The starting design was a nanobody set against a DUF2513 domain-containing protein from an unclassified Exiguobacterium. It sat across several helices and an adjoining loop, using all three CDRs and part of its framework. Every structure and change in binding described here came from computation, not experiment.

Target sequence: MRLNHDCVRDALLTLEEINTPFAPTRNFEIQEAPRMTPYSEEEILYTIQTLNSANFIDAKVLRFSGSGYDLIIDSITWDGHQFLDTIRDESVWSETKKRTSRFTSVGLQLISQVASGILVELIKGKI

Starting nanobody: QVQLVESGGGLVQAGGSLRLSCAASGFTVEWSVMAWYRQAPGKEREWVAAISSVDGGTKYADSVKGRFTISRDNAKNTVYLQMNSLKPEDTAVYYCYVSLEREYWGQGTQVTVSA

Structure prediction before any mutation:
């Protein structure tokens, strides 16, 4: 399954809005959030697993007998916050997608590097 | 300034059609995930359809699949919802939506489907 970069950004924005230090975020909370409604359950799960693998969030998948599962999302990590802050701005995100859309697939590290460069240019008034 | 301005709502008989428009400003529709939601009186707002950024892939709620079509015109920075085979249960205020650094909603347009 390919990573949906819009789902990545919307997942992080959702977690920033709903996750607290007092209790983990559960699967139903992220699946039912308004930002996440356009994405399938499978896309959201894959996105969470990928963000966790990249150390942008701290999460676990709980597997039950049969095909049942849940998510325990404890936090956005320091690296996850830095990534989100880089891609948060609409102008940065739109330009990042514009510059990277000609390629069939780009990783989150390249997305971050492109977005960081664009953010710096916008702050300096170059674009 | 992000703005979403819906139009095209109205009164229509069951089985009829309407096309809703959402004119966007302050951001580029092509690079954004756009959606339509609706809210019937006394009910929670529910998702209807979405169109992905870039490739324009579409997704629909089960209740509208095969009857509604979301589309966009990137040159006009506008998103559409073509609503066919309308039913009285489609009666609601329809909202255009975009997820940017925060969530943005239009003012809504009323659709009323008479039996």
């Amino acid at each position: 399954m390919r990573l949906n970069h819009d789902c990545v950004r919307d997942a992080l924005l959702t977690l920033e809005e709903i996750n607290t230090p007092f209790a983990p975020t559960r699967n139903f909370e992220i699946q039912e959030a308004p930002r996440m409604t356009p994405y399938s359950e499978e896309e959201i799960l894959y996105t969470i697993q990928t963000l966790n693998s990249a150390n942008f969030i701290d999460a676990k998948v709980l597997r039950f007998s049969g095909s049942g599962y849940d998510l325990i999302i404890d936090s956005i990590t320091w690296d996850g916050h830095q990534f989100l802050d880089t891609i948060r701005d609409e102008s940065v995100w739109s330009e990042t997608k514009k510059r990277t859309s000609r390629f069939t697939s780009v990783g989150l590290q390249l997305i971050s590097q492109v977005a960081s460069g664009i953010l710096v240019e916008l702050i300096k008034g170059k674009i | 300034q992000v703005q979403l301005v819906e139009s095209g709502g109205g009164l229509v008989q069951a089985g009829g059609s309407l096309r809703l428009s959402c004119a966007a400003s302050g951001f580029t529709v092509e690079w954004s995930v756009m959606a339509w939601y609706r809210q019937a009186p006394g009910k929670e707002r529910e998702w209807v359809a979405a169109i992905s950024s870039v490739d324009g892939g579409t997704k629909y709620a089960d209740s509208v699949k095969g009857r509604f079509t979301i589309s966009r015109d990137n040159a006009k920075n506008t998103v559409y919802l073509q609503m066919n085979s309308l039913k009285p249960e489609d009666t609601a205020v329809y909202y255009c939506y975009v997820s940017l650094e925060r969530e943005y909603w239009g003012q809504g347009t009323q659709v009323t489907v008479s039996a």

Residues are numbered sequentially along each chain, without an antibody numbering scheme. In the binder's CDR1, Trp31 lay against target Ser94, Lys97 and Lys98, while Val33 met target Asp6 and Pro38. Framework Trp47 and CDR2's Ala50 also enclosed that proline, and framework Tyr37 hydrogen-bonded to the backbone of target Pro34. Two binder serines made polar links: Ser53 to target Asp6 and Lys97, and Ser99 to target Asp10 and Arg35. Each candidate was compared with its parent, the best design up to that point, and every mutation was in the binder.

The first candidate combined p.Ser53Gly and p.Leu100Gly, and predicted affinity fell sharply. Glycine removed both the CDR2 hydroxyl that served target Asp6 and Lys97 and the CDR3 side chain that rested on target Glu90. It may also have loosened both loops. No reliable binding arrangement emerged, and the starting design remained the parent.

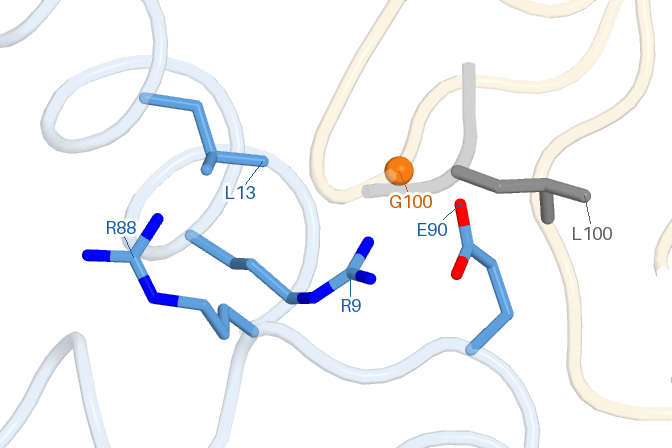
The p.Leu100Gly site near target Arg9 and Glu90, with the old side chain gray, the new residue orange and target residues blue. Here and below, any dashes link polar atoms that lie close in one sampled model; the text counts only contacts that most of the models share.

Pairing p.Ala50Phe with p.Ser99Gln sent computed binding far down. Ala50 had fitted against target Pro38, and Ser99 had bonded to target Asp10 and Arg35. Larger side chains may have crowded these close contacts, though the complex was too uncertain to show it.

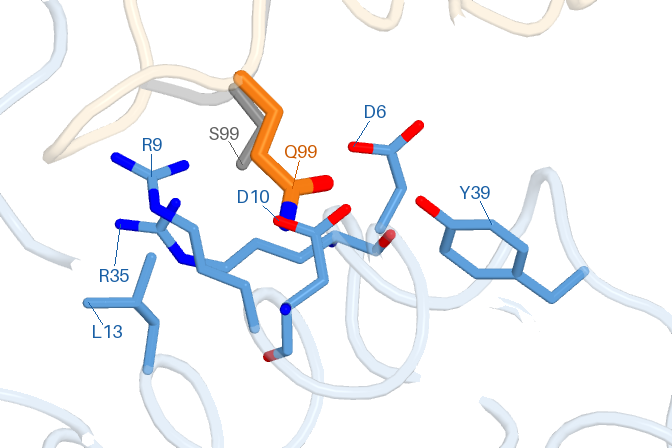
The p.Ser99Gln variant laid onto the parent's pose, near target Asp10 and Arg35.

With p.Gly26Ile and p.Leu100Ser, the design ranked much lower. Gly26 in CDR1 had no regular partner, so any effect there was probably on loop shape. Serine at 100 offered less nonpolar surface to target Glu90, and the nanobody could not be placed with confidence.

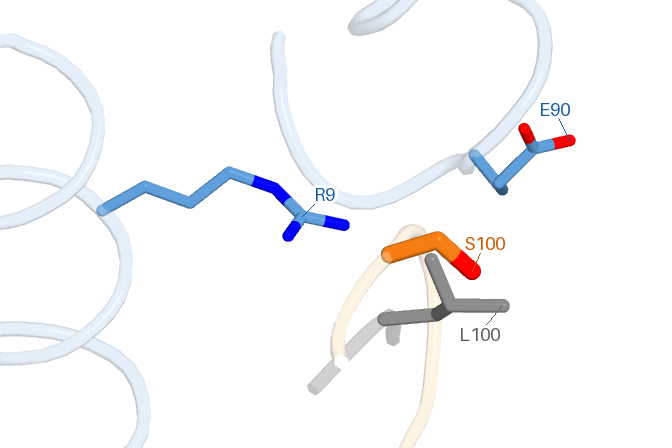
The p.Leu100Ser variant overlaid on the parent's pose, beside target Arg9 and Glu90.

The mutations p.Lys59Asp and p.Tyr97Gln were predicted to impair binding severely. Lys59 in CDR2 had only grazed target Pro38, Tyr39 and Ser40, and Tyr97 in CDR3 had brushed target Pro34 and Arg35. A charge was reversed and a ring removed, but such faint contacts do not explain why the docking became uncertain.

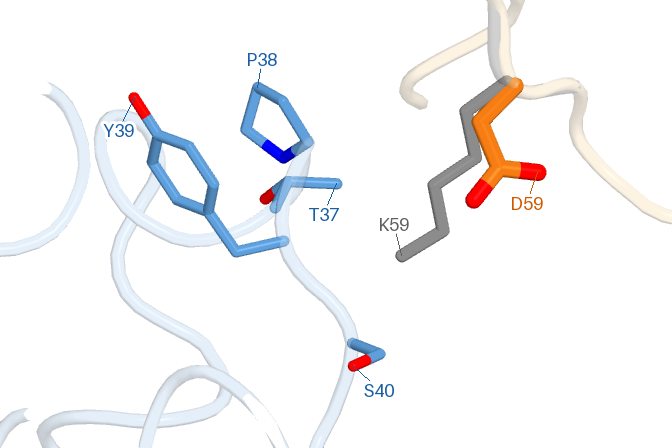
The p.Lys59Asp variant superposed on the parent's pose, near target Pro38, Tyr39 and Ser40.

For p.Lys59Ser with p.Arg102Trp, predicted binding was greatly reduced. Ser59 kept just a light touch on target Pro38, and Trp102 in CDR3 skimmed target Arg35 much as the arginine had. The binder lost two positive charges and shifted on the target, but no local contact accounted for the drop.

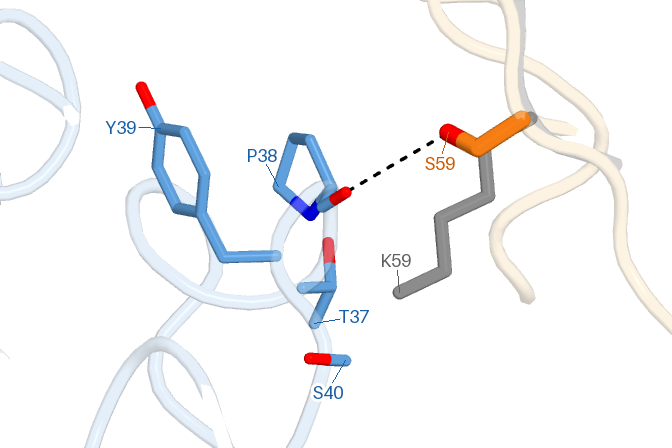
The p.Lys59Ser site beside target Pro38, Tyr39 and Ser40.

Next came p.Phe27Asn and p.Tyr97Pro, and predicted affinity fell steeply. Phe27 in CDR1 had made only marginal contact with target Glu90, as had Tyr97 with target Pro34 and Arg35. No dependable pose was found. The rings may have supported the nanobody's own structure, and proline could have disturbed the strand entering CDR3.

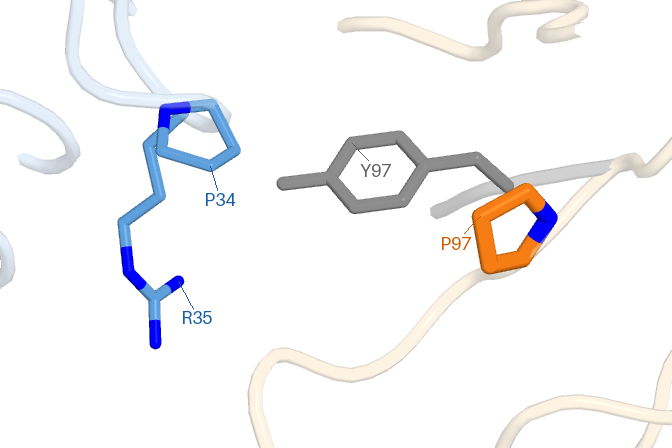
The p.Tyr97Pro variant placed on the parent's pose, near target Pro34 and Arg35.

The candidate carrying p.Val33Thr and p.Ser99Leu ranked far lower. Threonine put a hydroxyl where valine had rested against target Asp6 and Pro38, while leucine could not reproduce the serine's side-chain bonding at target Asp10 and Arg35. Either mismatch could explain the unresolved complex.

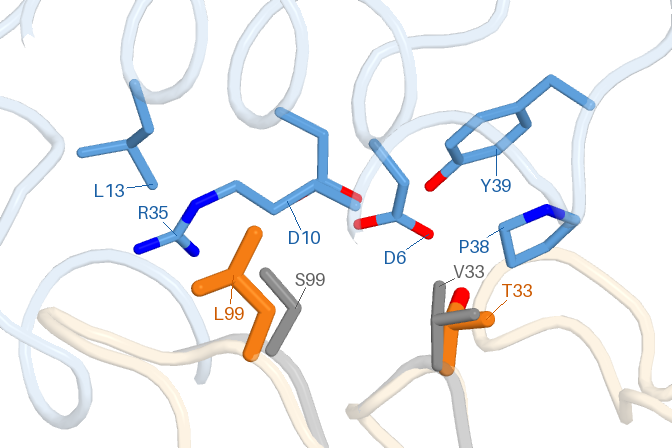
The p.Val33Thr and p.Ser99Leu variant laid onto the parent's pose, among target Asp6, Asp10, Arg35 and Pro38.

Computed binding went down heavily with p.Ala50Leu and p.Glu101Arg. Leucine added bulk against target Pro38. In CDR3, Glu101 had lightly touched target Arg9, Leu13, Arg35, Arg88 and Glu90, so the new arginine risked repulsion from three others. That remains an inference, because the placement was unreliable.

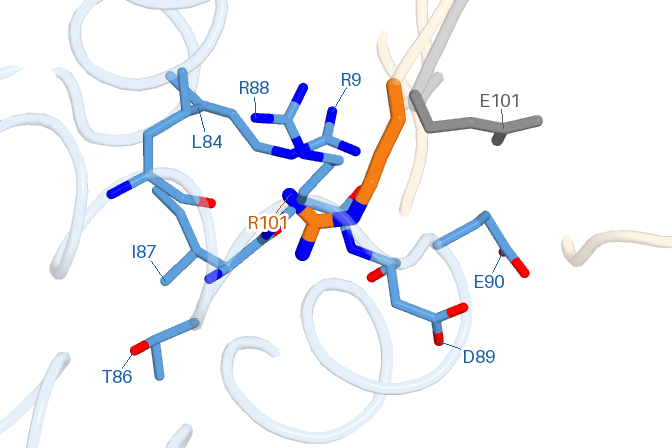
The p.Glu101Arg variant overlaid on the parent's pose, near target Arg9, Arg88 and Glu90.

With p.Glu101Ala and p.Glu103Gln, predicted affinity rose. Where Glu101 had made glancing contacts, Ala101 formed backbone hydrogen bonds with target Arg35 and Glu90. Glu103, also in CDR3, had sat near the like charge of target Glu17; glutamine hydrogen-bonded to it instead and still lay against target Arg35. Binder Val54 also gained contact with target Lys97. Removing acids near target acids plausibly helped, and this candidate became the parent.

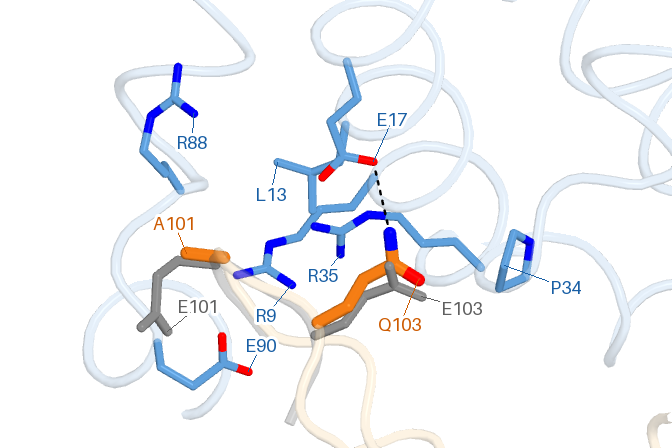
The p.Glu101Ala and p.Glu103Gln sites with target Glu17, Arg35 and Glu90.

Adding p.Ser32Trp and p.Ser52Gln was predicted to improve binding greatly. Ser32 in CDR1 had scarcely reached target Glu90 and Lys97, whereas tryptophan spread across target Arg9, Glu90, Trp93 and Ser94. Its broad ring probably suited the neighboring indole and the carbon stems of the charged residues. In CDR2, Gln52 reached target Asn4 with a hydrogen bond, where serine had lacked a steady partner.

Nearby, binder Val33 gained target Tyr39, Ser99 settled against target Arg35, and Val54 moved from target Lys97 to Ser101. Binder Lys59 lost a hydrogen bond to the backbone of target Pro38. The two mutations shared the credit, and both were carried into the new parent.

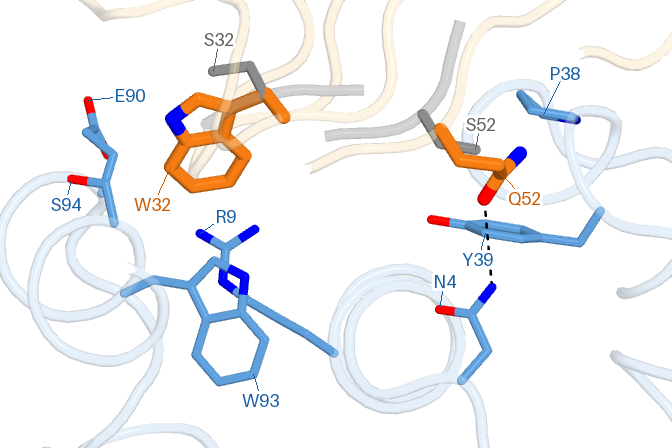
The p.Ser32Trp and p.Ser52Gln sites with target Asn4, Arg9, Glu90, Trp93 and Ser94.

The reversions p.Ala101Glu and p.Gln103Glu made computed binding go down. The restored acids lay near target Glu90 and Glu17, respectively. Binder Leu100 switched its backbone hydrogen bond from target Arg35 to Arg9, and Ser99 no longer nestled against Arg35. This supported charge repulsion as an explanation without separating the two positions, and the parent was kept.

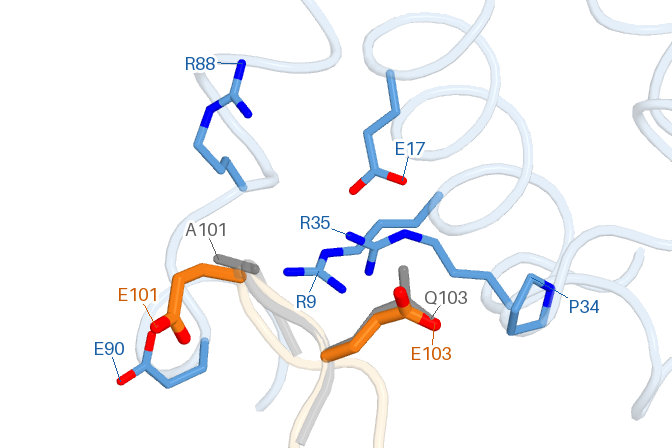
The p.Ala101Glu and p.Gln103Glu sites near target Glu17, Arg35 and Glu90.

Predicted binding was much reduced by p.Trp31Gln with p.Gln103Asp. Glutamine lacked the ring that had covered target Ser94, Lys97 and Lys98, and aspartate returned an acid to the position beside target Arg35 and Glu17. Neither new residue could be assigned trustworthy contacts.

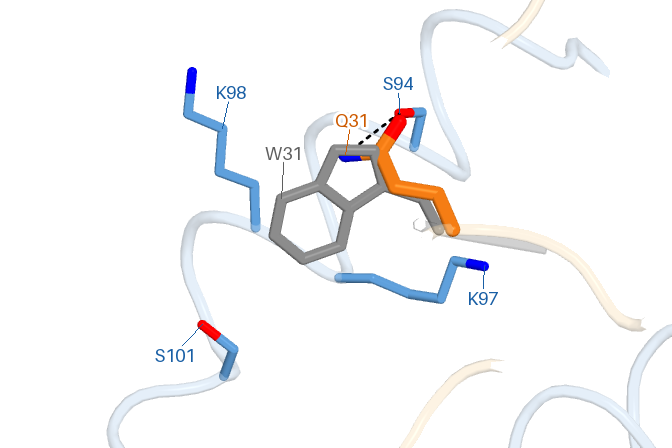
The p.Trp31Gln site beside target Ser94, Lys97 and Lys98.

A candidate with p.Ser53Val and p.Leu100Ile ranked far below the parent. Valine had no hydroxyl for target Asp6 and Lys97. Isoleucine stayed hydrophobic, but its branching next to the backbone may have disturbed the fit against target Glu90 or the backbone bond to target Arg35. The binding geometry was left in doubt.

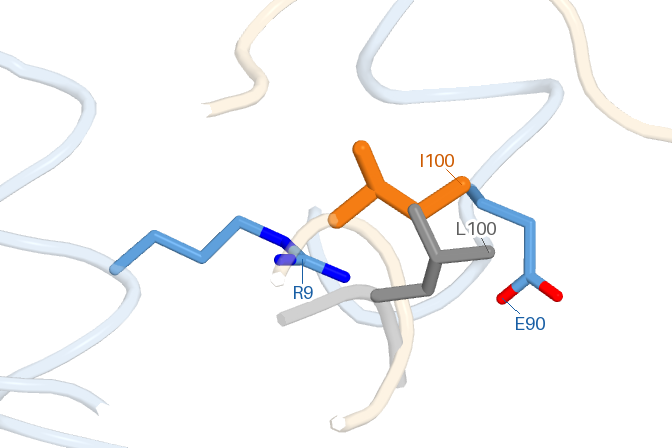
The p.Leu100Ile variant superposed on the parent's pose, near target Arg9 and Glu90.

With p.Trp32Tyr and p.Gln103Tyr, predicted affinity fell a long way. Tyr32 kept target Glu90, Trp93 and Ser94 and added hydrogen bonds to Glu90, but no longer covered target Arg9. Tyr103 lay against target Pro34 as well as Arg35. Meanwhile binder Tyr97 lost Pro34, Trp31 lost its backbone bond to target Lys97, and Tyr37 traded a hydrogen bond to target Thr37 for simple contact. The new interactions apparently did not repay those losses.

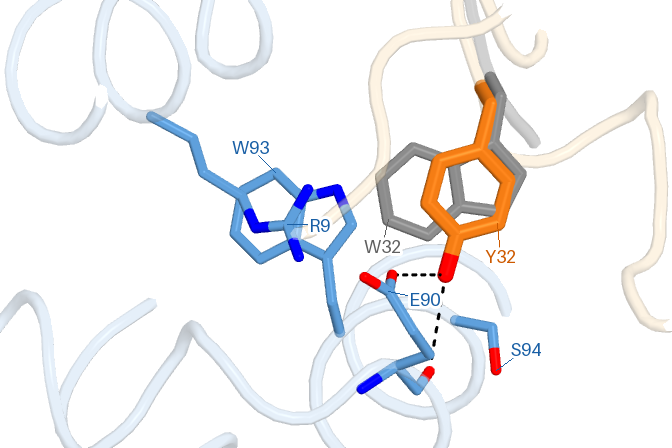
The p.Trp32Tyr site among target Arg9, Glu90, Trp93 and Ser94.

The pair p.Trp31Tyr and p.Gln103Asp sent computed binding sharply down. Tyr31 still lay on target Ser94, Lys97 and Lys98 but lacked the backbone bond to Lys97. Asp103 formed a salt bridge with target Arg35, yet binder Tyr97 lost target Pro34 and Tyr37 lost its bond to target Thr37. Even an attractive charge pair, it seems, could not offset the disturbance around it.

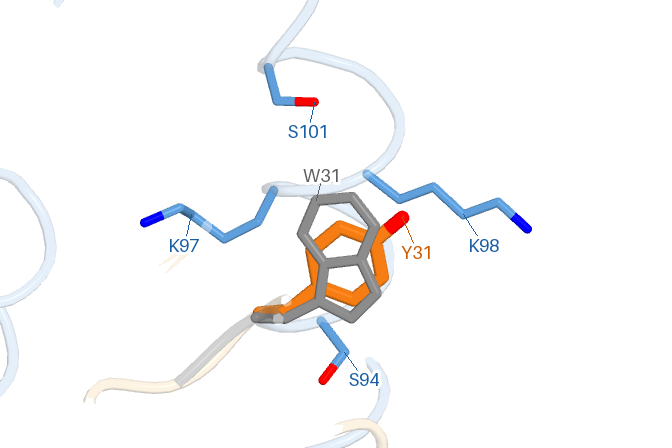
The p.Trp31Tyr site with target Ser94, Lys97 and Lys98.

Together, p.Tyr97Trp and p.Ser99Ile were predicted to impair binding markedly. In this parent, Tyr97 rested on target Pro34 and Arg35 and bonded to the latter's backbone; tryptophan met target Pro38 instead. Ile99 still touched Arg35 but lost the hydrogen bonds to it and to target Asp10. Binder Tyr37, Trp47 and Gln103 also lost interactions, suggesting that the extra bulk unsettled the whole patch.

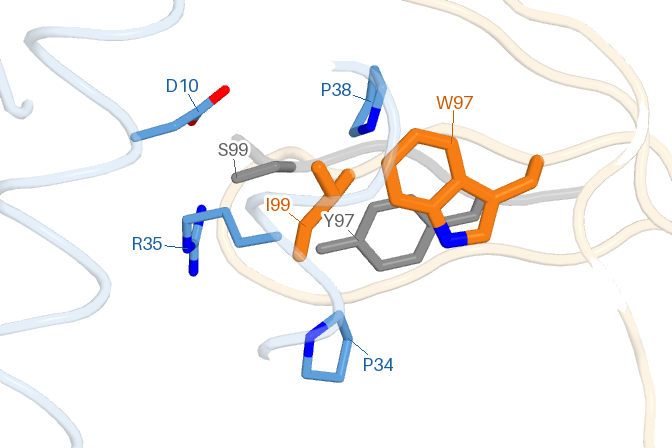
The p.Tyr97Trp and p.Ser99Ile sites near target Asp10, Pro34, Arg35 and Pro38.

With p.Trp32Thr and p.Tyr97Ile, the design ranked much lower. Threonine was probably too small to span target Arg9, Glu90, Trp93 and Ser94, and isoleucine offered neither ring nor hydroxyl to target Pro34 and Arg35. No convincing complex was obtained.

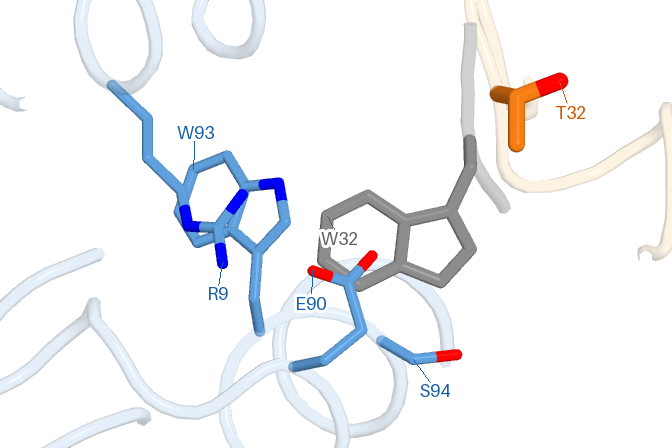
The p.Trp32Thr site near target Arg9, Glu90, Trp93 and Ser94.

The best design overall therefore carried p.Ser32Trp, p.Ser52Gln, p.Glu101Ala and p.Glu103Gln. Its predicted binding was far better than at the start, and its interface was modelled with confidence.

Final nanobody: QVQLVESGGGLVQAGGSLRLSCAASGFTVEWWVMAWYRQAPGKEREWVAAIQSVDGGTKYADSVKGRFTISRDNAKNTVYLQMNSLKPEDTAVYYCYVSLARQYWGQGTQVTVSA

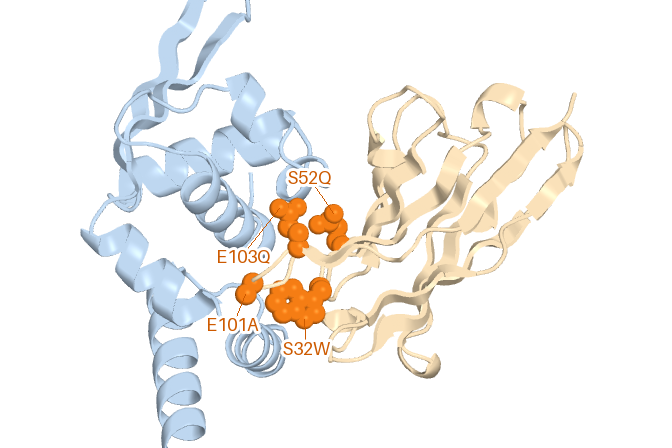
The whole final complex, with the target pale blue, the binder pale orange and side chains that differ from the start as orange spheres.

What does this target want from a binder? Since mutations came in pairs, each preference is provisional. The predictions favor tryptophans at binder positions 31 and 32, against the target helix bearing Glu90, Trp93, Ser94 and Lys97. Around target Pro38, they favor compact Val33 and Ala50 alongside Trp47. They favor small hydroxyl side chains at 53 and 99, facing target Asp6 and Asp10, with Gln52 reaching target Asn4 and Lys59 forming a salt bridge with target Glu43.

Around target Pro34 and Arg35, the predictions favor binder Tyr37, Tyr97 and Leu100, with a small neutral residue at 101 and a neutral amide at 103. They disfavor acids facing target Glu17 and Glu90, added bulk at binder positions 50 and 99, and smaller replacements for the two CDR1 tryptophans.